The target is an unannotated protein from an Actinomycetes bacterium.

Target sequence: MEPLRWALMEASSLNIHQVSFTSSLANTAIDAAERELHVRYGPFAELPGLEASTFEPPTGVFLVATNSLGVVGGVGVRGITPHIGEVKRLWVHDEARRQGVASSLMSAVEEASCDLGFSMLVLETGPLQPEAVSLYHSLGFDQVDELPVSVSTHHEAIRFTKQIRA

Starting nanobody (VHH), numbered sequentially along the chain: QVQLQESGGGLVQAGGSLRLSCAAAGRTDDIALMGWFRQAPGKEREFVGTMRLSNGNTYYADSVKGRFIISRDNAKNTVYLQMNSLKPEDTAVYYCAAMEVSNFAKNEYNYWGQGTQVTVSS

Co-folded model of the target and the binder:
């Protein structure tokens, strides 16, 4: 198994790249992320709407992770101010979990955010996503009571910030 | 308020080059992006390219990538569009546009110049 598994992992090399927010690859990742949120918070949970133009350079970006089997993850960032970007819709396919895909996506979106000119990333997650909370701590995000910009009125949100190199 | 004045348009043969200028006047401290749009006869206005003023990073439409270069002169609050390898389909009125910091989250340009004509003959 190990030699074949190694070859399969090599053949399934992860590719993270920017796509248009309205592309089919982005739609796959965004739809999957939203379905997961509905599974966790209920099928009628209201999710904040996402404006496609805000996830396009130069004010934002959307990234997908692909391998030989297709789209295995996605993440976006949109500008709240010229210096603060908000990370949205981090998602990793169940079959690709615990293989570092989420960490790779977050590292890529952080680098893209620096290139866009952001000096801080902010994000919110929920109490039903403990693996996301653990991930953000491990990536050097600081949990805070309030964000420096208003992005949500959800009172149970768990909020994080990270200073990044501009 | 911010006023934008384009200059440098004109007639040029295909394969030629032209440089447009956009001078910004007024309260420019809060401008996040300065960039260029164009509108050909009978078509909708389309994005050409823009510069983020905080770090000088530039972004271009695919149709002009590699041929057009945006630069700036910070001392003069001026952004330039160097257009190289011009094609007849680049014929359009070119508009300078600026986005205030307060419009950044909406990705909306809120100041526009009057436009300058660029005509590329075949």
């Amino acid at each position: 198994m190990e030699p074949l598994r190694w070859a399969l992992m090599e053949a399934s090399s992860l590719n993270i790249h920017q796509v248009s927010f309205t592309s089919s690859l982005a739609n796959t990742a965004i739809d999957a992320a939203e379905r997961e949120l509905h599974v966790r918070y209920g099928p009628f949970a209201e999710l904040p709407g996402l404006e496609a133009s805000t996830f396009e350079p130069p004010t934002g970006v959307f990234l997908v992770a692909t391998n030989s089997l297709g789209v295995v993850g996605g993440v976006g960032v949109r500008g709240i101010t010229p210096h603060i970007g908000e990370v949205k819709r981090l998602w990793v396919h169940d079959e690709a979990r615990r293989q570092g895909v989420a960490s790779s996506l977050m590292s890529a979106v952080e680098e893209a955010s620096c290139d866009l000119g952001f000096s801080m990333l902010v994000l919110e997650t929920g109490p039903l996503q403990p693996e996301a909370v653990s991930l953000y701590h491990s990536l050097g995000f600081d949990q805070v009571d309030e964000l420096p910009v208003s992005v949500s009125t959800h009172h149970e949100a768990i909020r994080f910030t990270k200073q990044i190199r501009a | 308020q911010v006023q934008l004045q384009e200059s440098g348009g004109g007639l040029v043969q295909a394969g030629g080059s032209l440089r447009l200028s956009c001078a910004a006047a007024g309260r420019t401290d809060d401008i996040a992006l300065m960039g260029w749009f164009r509108q050909a006869p009978g078509k909708e206005r389309e994005f050409v390219g823009t510069m983020r003023l905080s770090n000088g990073n530039t972004y271009y439409a695919d149709s002009v990538k590699g041929r057009f270069i945006i630069s700036r002169d910070n001392a003069k609050n001026t952004v330039y569009l160097q257009m190289n390898s011009l094609k007849p389909e680049d014929t359009a009125v070119y508009y300078c546009a600026a986005m205030e910091v307060s419009n950044f989250a909406k990705n909306e340009y809120n100041y526009w110049g009057q436009g300058t004509q660029v005509t590329v003959s075949s």

All structures and outcomes described here come from computation, and none has been measured in an experiment.

The first mutant carries A105F, in the binder's CDR3, and is disfavored by the calculation. Ala105 rests against Ile80 in a strand of the target, and phenylalanine meets the same residue. The ring adds hydrophobic surface but finds no new partner, so its bulk may be a burden. The starting design remains the template for the next swap.

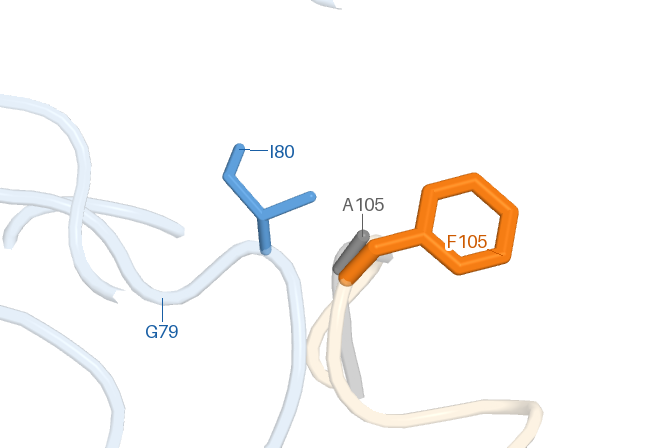
A105F beside target Gly79 and Ile80, with the old side chain in gray, the new one in orange and target residues in blue. The close-ups each come from a single predicted structure, whose polar contacts are dashed; some don't hold up in repeat predictions, and the text doesn't count them.

N107Y, also in CDR3, is expected to reduce affinity. Binder Asn107 hydrogen-bonds to the backbone of target Ser53 and lies against target Thr59. Tyrosine touches Ser53, Pro58 and Thr59 of the target, and binder Arg52 gains packing against Pro58, but the hydrogen bond is gone. The broader contact apparently does not make up for a small amide that pairs with the target backbone.

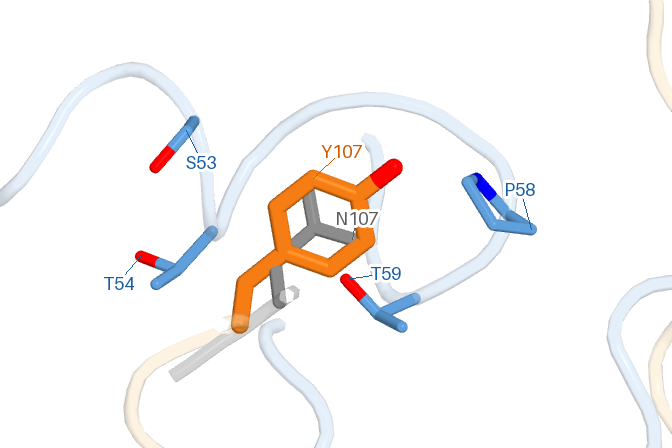
N107Y with target Ser53, Thr54, Pro58 and Thr59.

With A105P, predicted binding is sharply reduced. Alanine touches target Ile80, whereas the proline mutant cannot be placed reliably on the target, so its contacts are unknown. Proline restricts the backbone and removes an amide hydrogen, either of which could disturb the shape of CDR3.

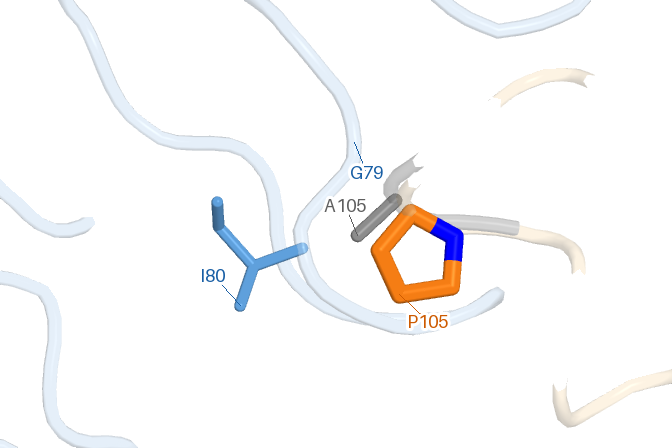
A105P next to target Gly79 and Ile80.

The A105L mutant comes out far behind in the prediction. Leucine might seem a natural partner for target Ile80, which alanine already contacts, yet no dependable model of the complex emerges. One plausible reading is that the branched side chain needs more room than this position offers.

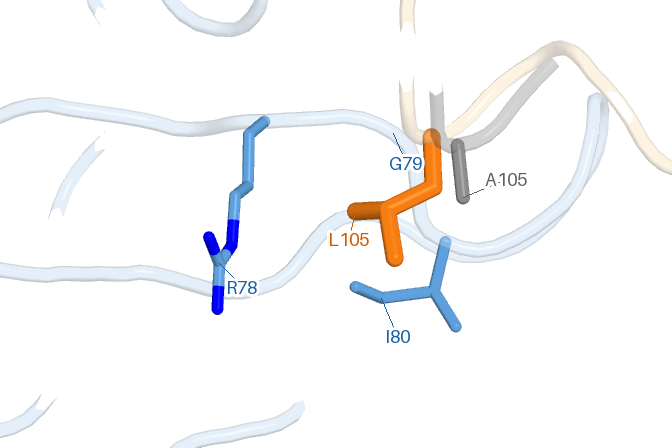
A105L alongside target Arg78, Gly79 and Ile80.

Y59L, in CDR2, is favored by the calculation. Binder Tyr59 lies against target Pro58 and Leu116, while leucine sits against the target's consecutive prolines, Pro57 and Pro58. Elsewhere, binder Met99 comes into contact with target Thr59, and binder Asn107 gains a hydrogen bond to the backbone of target Glu56. A compact aliphatic side chain suits the nonpolar proline rings and may let CDR3 settle closer to the same loop. This mutant becomes the template.

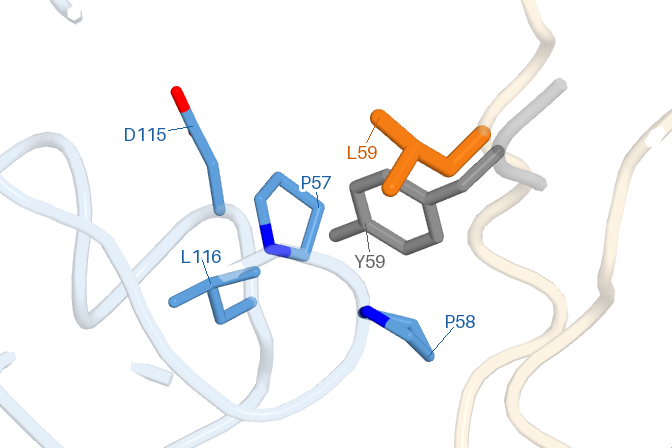
Y59L among target Pro57, Pro58, Asp115 and Leu116.

R52H, another CDR2 swap, is expected to enhance affinity. In the template, Arg52 hydrogen-bonds to the backbone of target Pro82 and Leu116 and leans on Gly117. Histidine gives up Leu116 and Gly117, keeps the bond to Pro82 and also packs against that proline. A short, fairly rigid side chain that supplies both kinds of contact may cost less to hold in place than a flexible arginine. The template now carries R52H/Y59L.

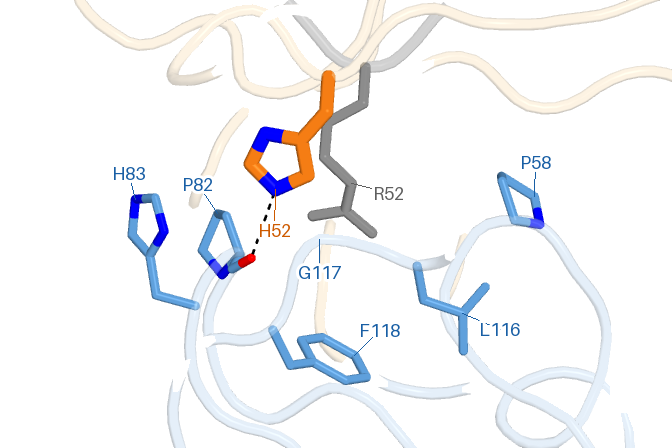
R52H with target Pro58, Pro82, His83, Leu116, Gly117 and Phe118.

In CDR3, F104N is predicted to be severely damaging. Binder Phe104 reaches across target Thr59, Gly79, Thr81, Pro82 and Phe118, where stretches far apart in sequence come together. With asparagine, the calculation finds no trustworthy binding arrangement. A small polar amide presumably cannot cover the surface that the phenyl ring occupies.

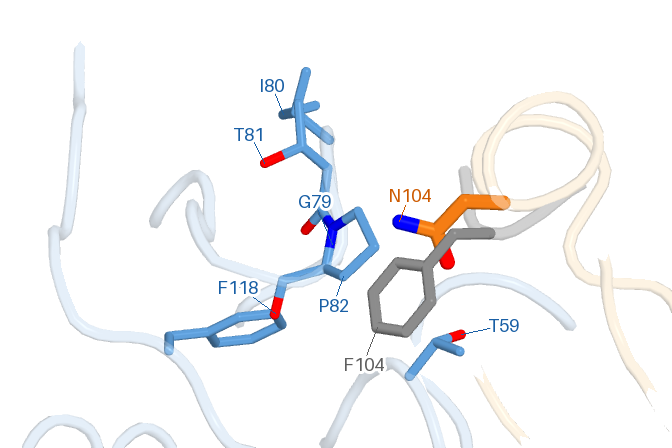
F104N laid onto the template's pose, with target Thr59, Gly79, Ile80, Thr81, Pro82 and Phe118.

The CDR1 swap A32L is strongly disfavored by the calculation. Both alanine and leucine touch target Pro82, but in the mutant binder Val101 loses its own contact with that proline, while framework Phe47 gains one with target Pro57. The larger side chain may crowd Val101 away, although these modest changes do not fully explain so large an effect.

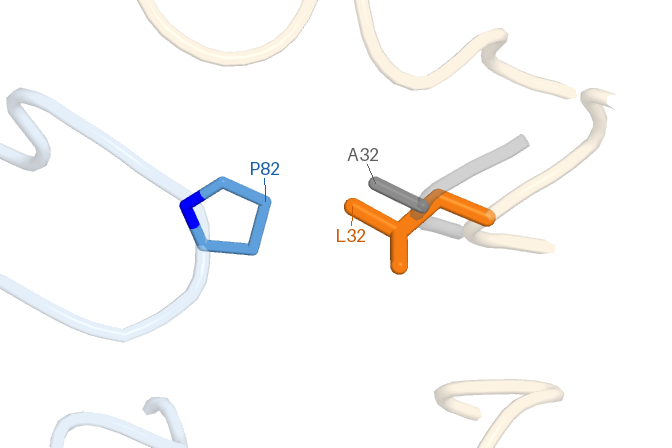
A32L beside target Pro82.

Back in CDR3, A105M comes out behind the template in the prediction. Methionine keeps alanine's contact with target Ile80 and adds nothing further. Its unbranched chain can adapt to many shapes, so the result suggests that added size is unwelcome here even when it is flexible.

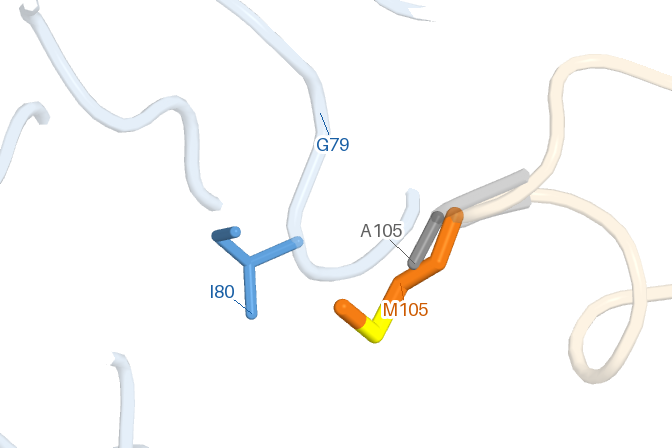
A105M near target Gly79 and Ile80.

For A105Y, predicted binding is reduced. Tyrosine, like alanine, rests on target Ile80, and its hydroxyl finds no hydrogen-bond partner on the target. The contacts alone do not account for the loss, but the results with phenylalanine, proline, leucine, methionine and tyrosine together point to a position suited to a small residue.

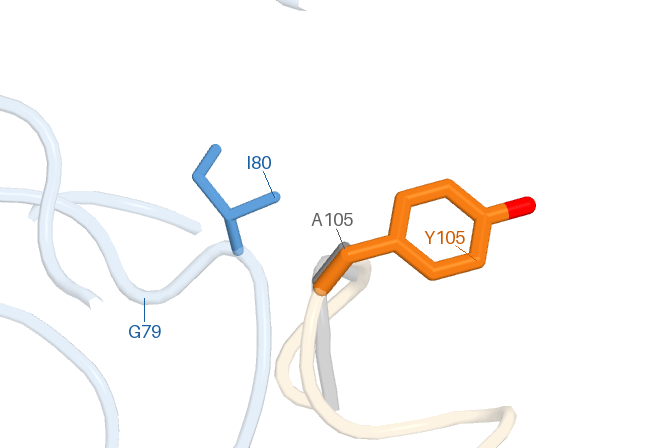
A105Y with target Gly79 and Ile80.

The double mutant L33F/N107L, spanning CDR1 and CDR3, is expected to reduce affinity greatly. In the template, Leu33 sits against target Pro58, while Asn107 hydrogen-bonds to the backbone of target Ser53, Glu56 and Pro57 and both bonds to and touches Thr59. The mutant yields no reliable complex. A leucine side chain cannot form those bonds, which is a likely cause, but phenylalanine could also crowd Pro58, and the two effects cannot be separated.

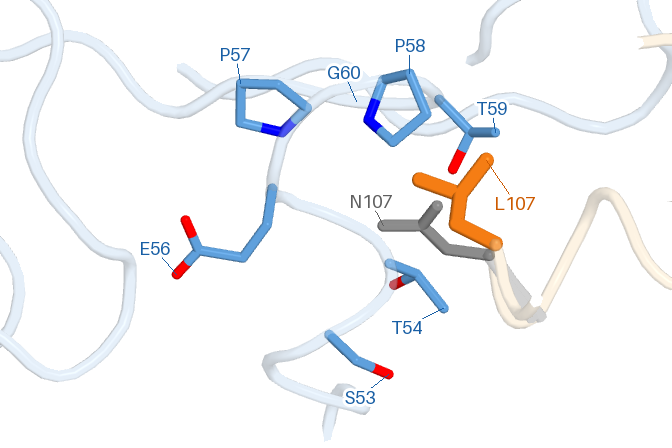
N107L laid onto the template's pose, with target Ser53, Thr54 and Glu56 through Gly60.

L33I/F104H comes out far behind in the prediction. The swaps alter binder Leu33, next to target Pro58, and binder Phe104, on the patch around target Thr81 and Pro82, and the mutant's placement is too uncertain to read contacts from. Isoleucine moves the branch point nearer the backbone, and histidine makes the ring smaller and more polar. This mutant alone cannot show which matters more.

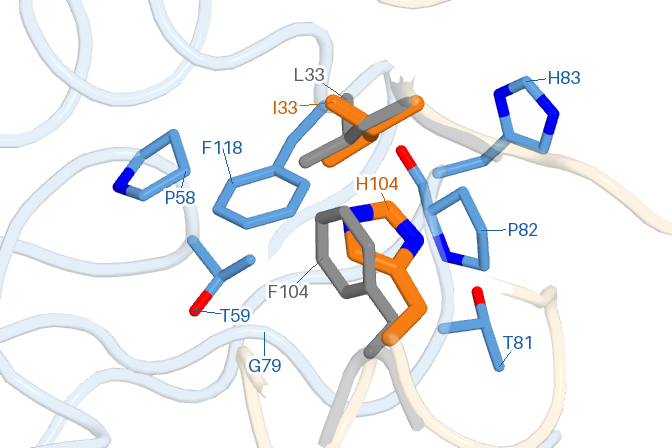
L33I/F104H laid onto the template's pose, with target Pro58, Thr59, Gly79, Thr81, Pro82, His83 and Phe118.

With S54E in CDR2, predicted binding is essentially unchanged. Binder Ser54 only grazes target His83, whereas glutamate hydrogen-bonds to it and lies against it. The new contact may be offset by the cost of ordering a long, charged side chain and stripping water from it. The template keeps its serine.

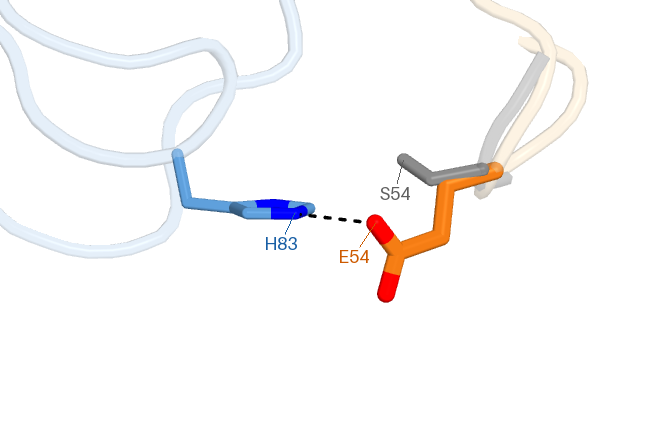
S54E beside target His83.

Y109R, in CDR3, is predicted to be highly damaging. Binder Tyr109 lies against target Pro58, and the arginine mutant has no convincing docked position. Aromatic rings pair well with proline, so the likely problem is the exchange of a flat ring for a flexible, charged chain on a nonpolar surface.

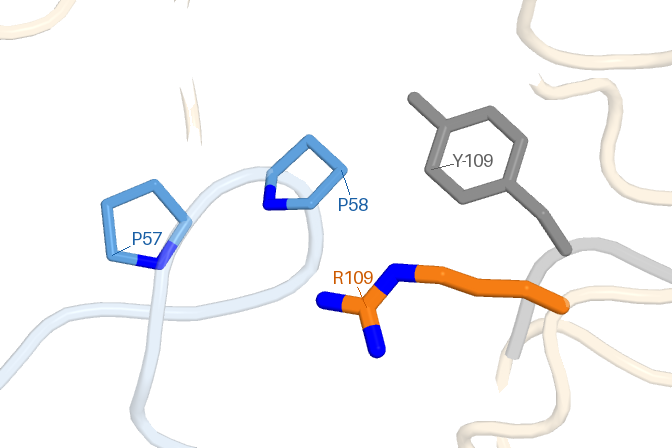
Y109R near target Pro57 and Pro58.

The S54D swap is predicted to be tolerated, with no clear gain or loss. Aspartate turns serine's faint contact with target His83 into a hydrogen bond. Binder Phe47 also picks up target Pro57, while binder Ala32 loses target Pro82. Since neither acidic residue helps, bonding a carboxylate to His83 seems to bring little net benefit, and the swap is not carried forward.

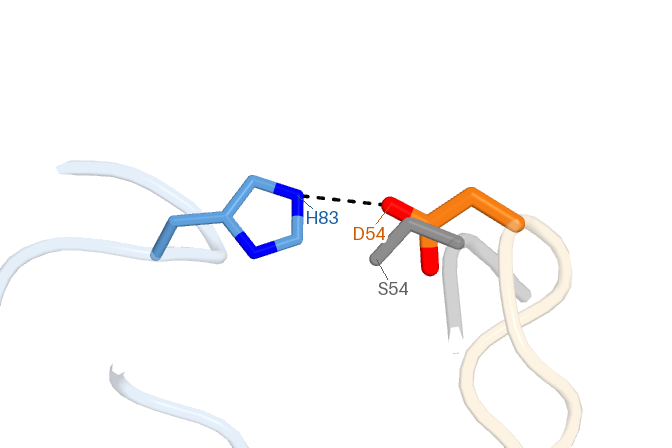
S54D next to target His83.

F104H, this time alone, is heavily disfavored by the calculation. Phenylalanine spans target Thr59, Gly79, Thr81, Pro82 and Phe118, but histidine leaves the complex without a well-defined model. This swap is therefore enough to produce a large loss like that of L33I/F104H, and the effect of L33I remains unknown. Together with F104N, it suggests that the site needs hydrophobic bulk, which a small polar ring does not supply.

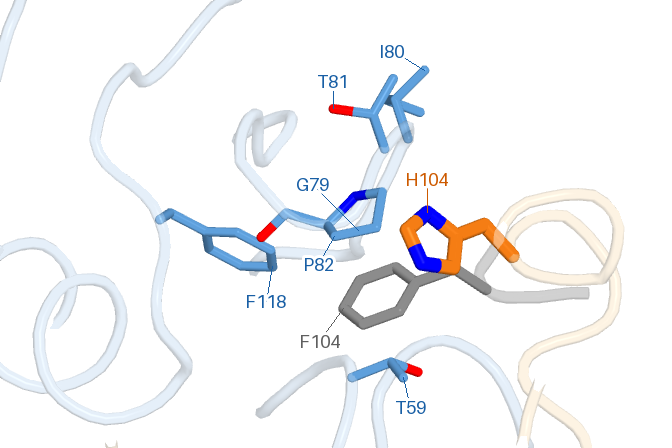
F104H laid onto the template's pose, with target Thr59, Gly79 through Pro82, and Phe118.

T58I/Y109F, pairing a CDR2 swap with one in CDR3, comes out ahead in the prediction. Binder Thr58 has no consistent contact with the target, and isoleucine just brushes target Asp115. Binder Phe109 keeps the ring against target Pro58, so the tyrosine hydroxyl appears dispensable. Elsewhere in the binder, Phe47 gains contact with target Pro57, Ser54 hydrogen-bonds to target His83, and Asn55 bonds to the backbone of target Gly117. These gains may reflect a small resettling of CDR2, but neither swap is tested alone, so neither can take the credit. Both are kept.

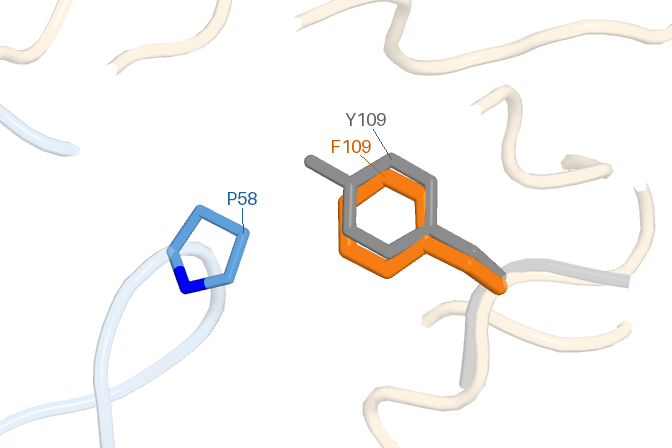
The Y109F swap beside target Pro58.

The best design overall is R52H/T58I/Y59L/Y109F. It comes out far ahead of the starting nanobody in the prediction, and its interface is modelled with confidence.

Final sequence: QVQLQESGGGLVQAGGSLRLSCAAAGRTDDIALMGWFRQAPGKEREFVGTMHLSNGNILYADSVKGRFIISRDNAKNTVYLQMNSLKPEDTAVYYCAAMEVSNFAKNEFNYWGQGTQVTVSS

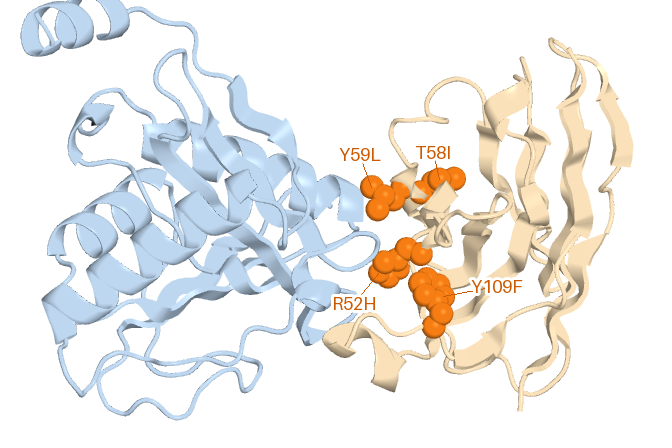
The whole final complex, with the target in pale blue, the binder in pale orange and the side chains that differ from the start as orange spheres.

Against this target, the predictions favor a binder that fits nonpolar side chains around two loop prolines, Pro58 and Pro82. Target Pro58 is surrounded by binder Leu33, Phe47, Thr50, Leu59 and Phe109. Leucine is preferred to tyrosine at binder position 59, and an aromatic ring is much preferred to arginine at 109. Target Pro82 is met by binder Ala32, His52, Val101 and Phe104, with histidine preferred to arginine at 52. Phe104 appears to be a central anchor, bridging to target Thr59 and Phe118, and its position calls for a large hydrophobic ring.

The polar contacts in the favored design come from short side chains and run mostly to the target's backbone. Binder Asn107 engages target Ser53, Glu56, Pro57 and Thr59, while binder His52, Asn55 and Asn57 reach target Pro82, Gly117 and Asp115, respectively. Binder position 54 is permissive, with serine, aspartate and glutamate faring about equally.

The predictions argue against enlarging the binder's alanines at 32 and 105, putting proline at 105, making 104 smaller and more polar, or trading the amide at 107 for a bulky or hydrophobic group. They favor keeping the aromatic rings at 104 and 109, preserving the hydrogen bonds of Asn107, and using compact side chains around them.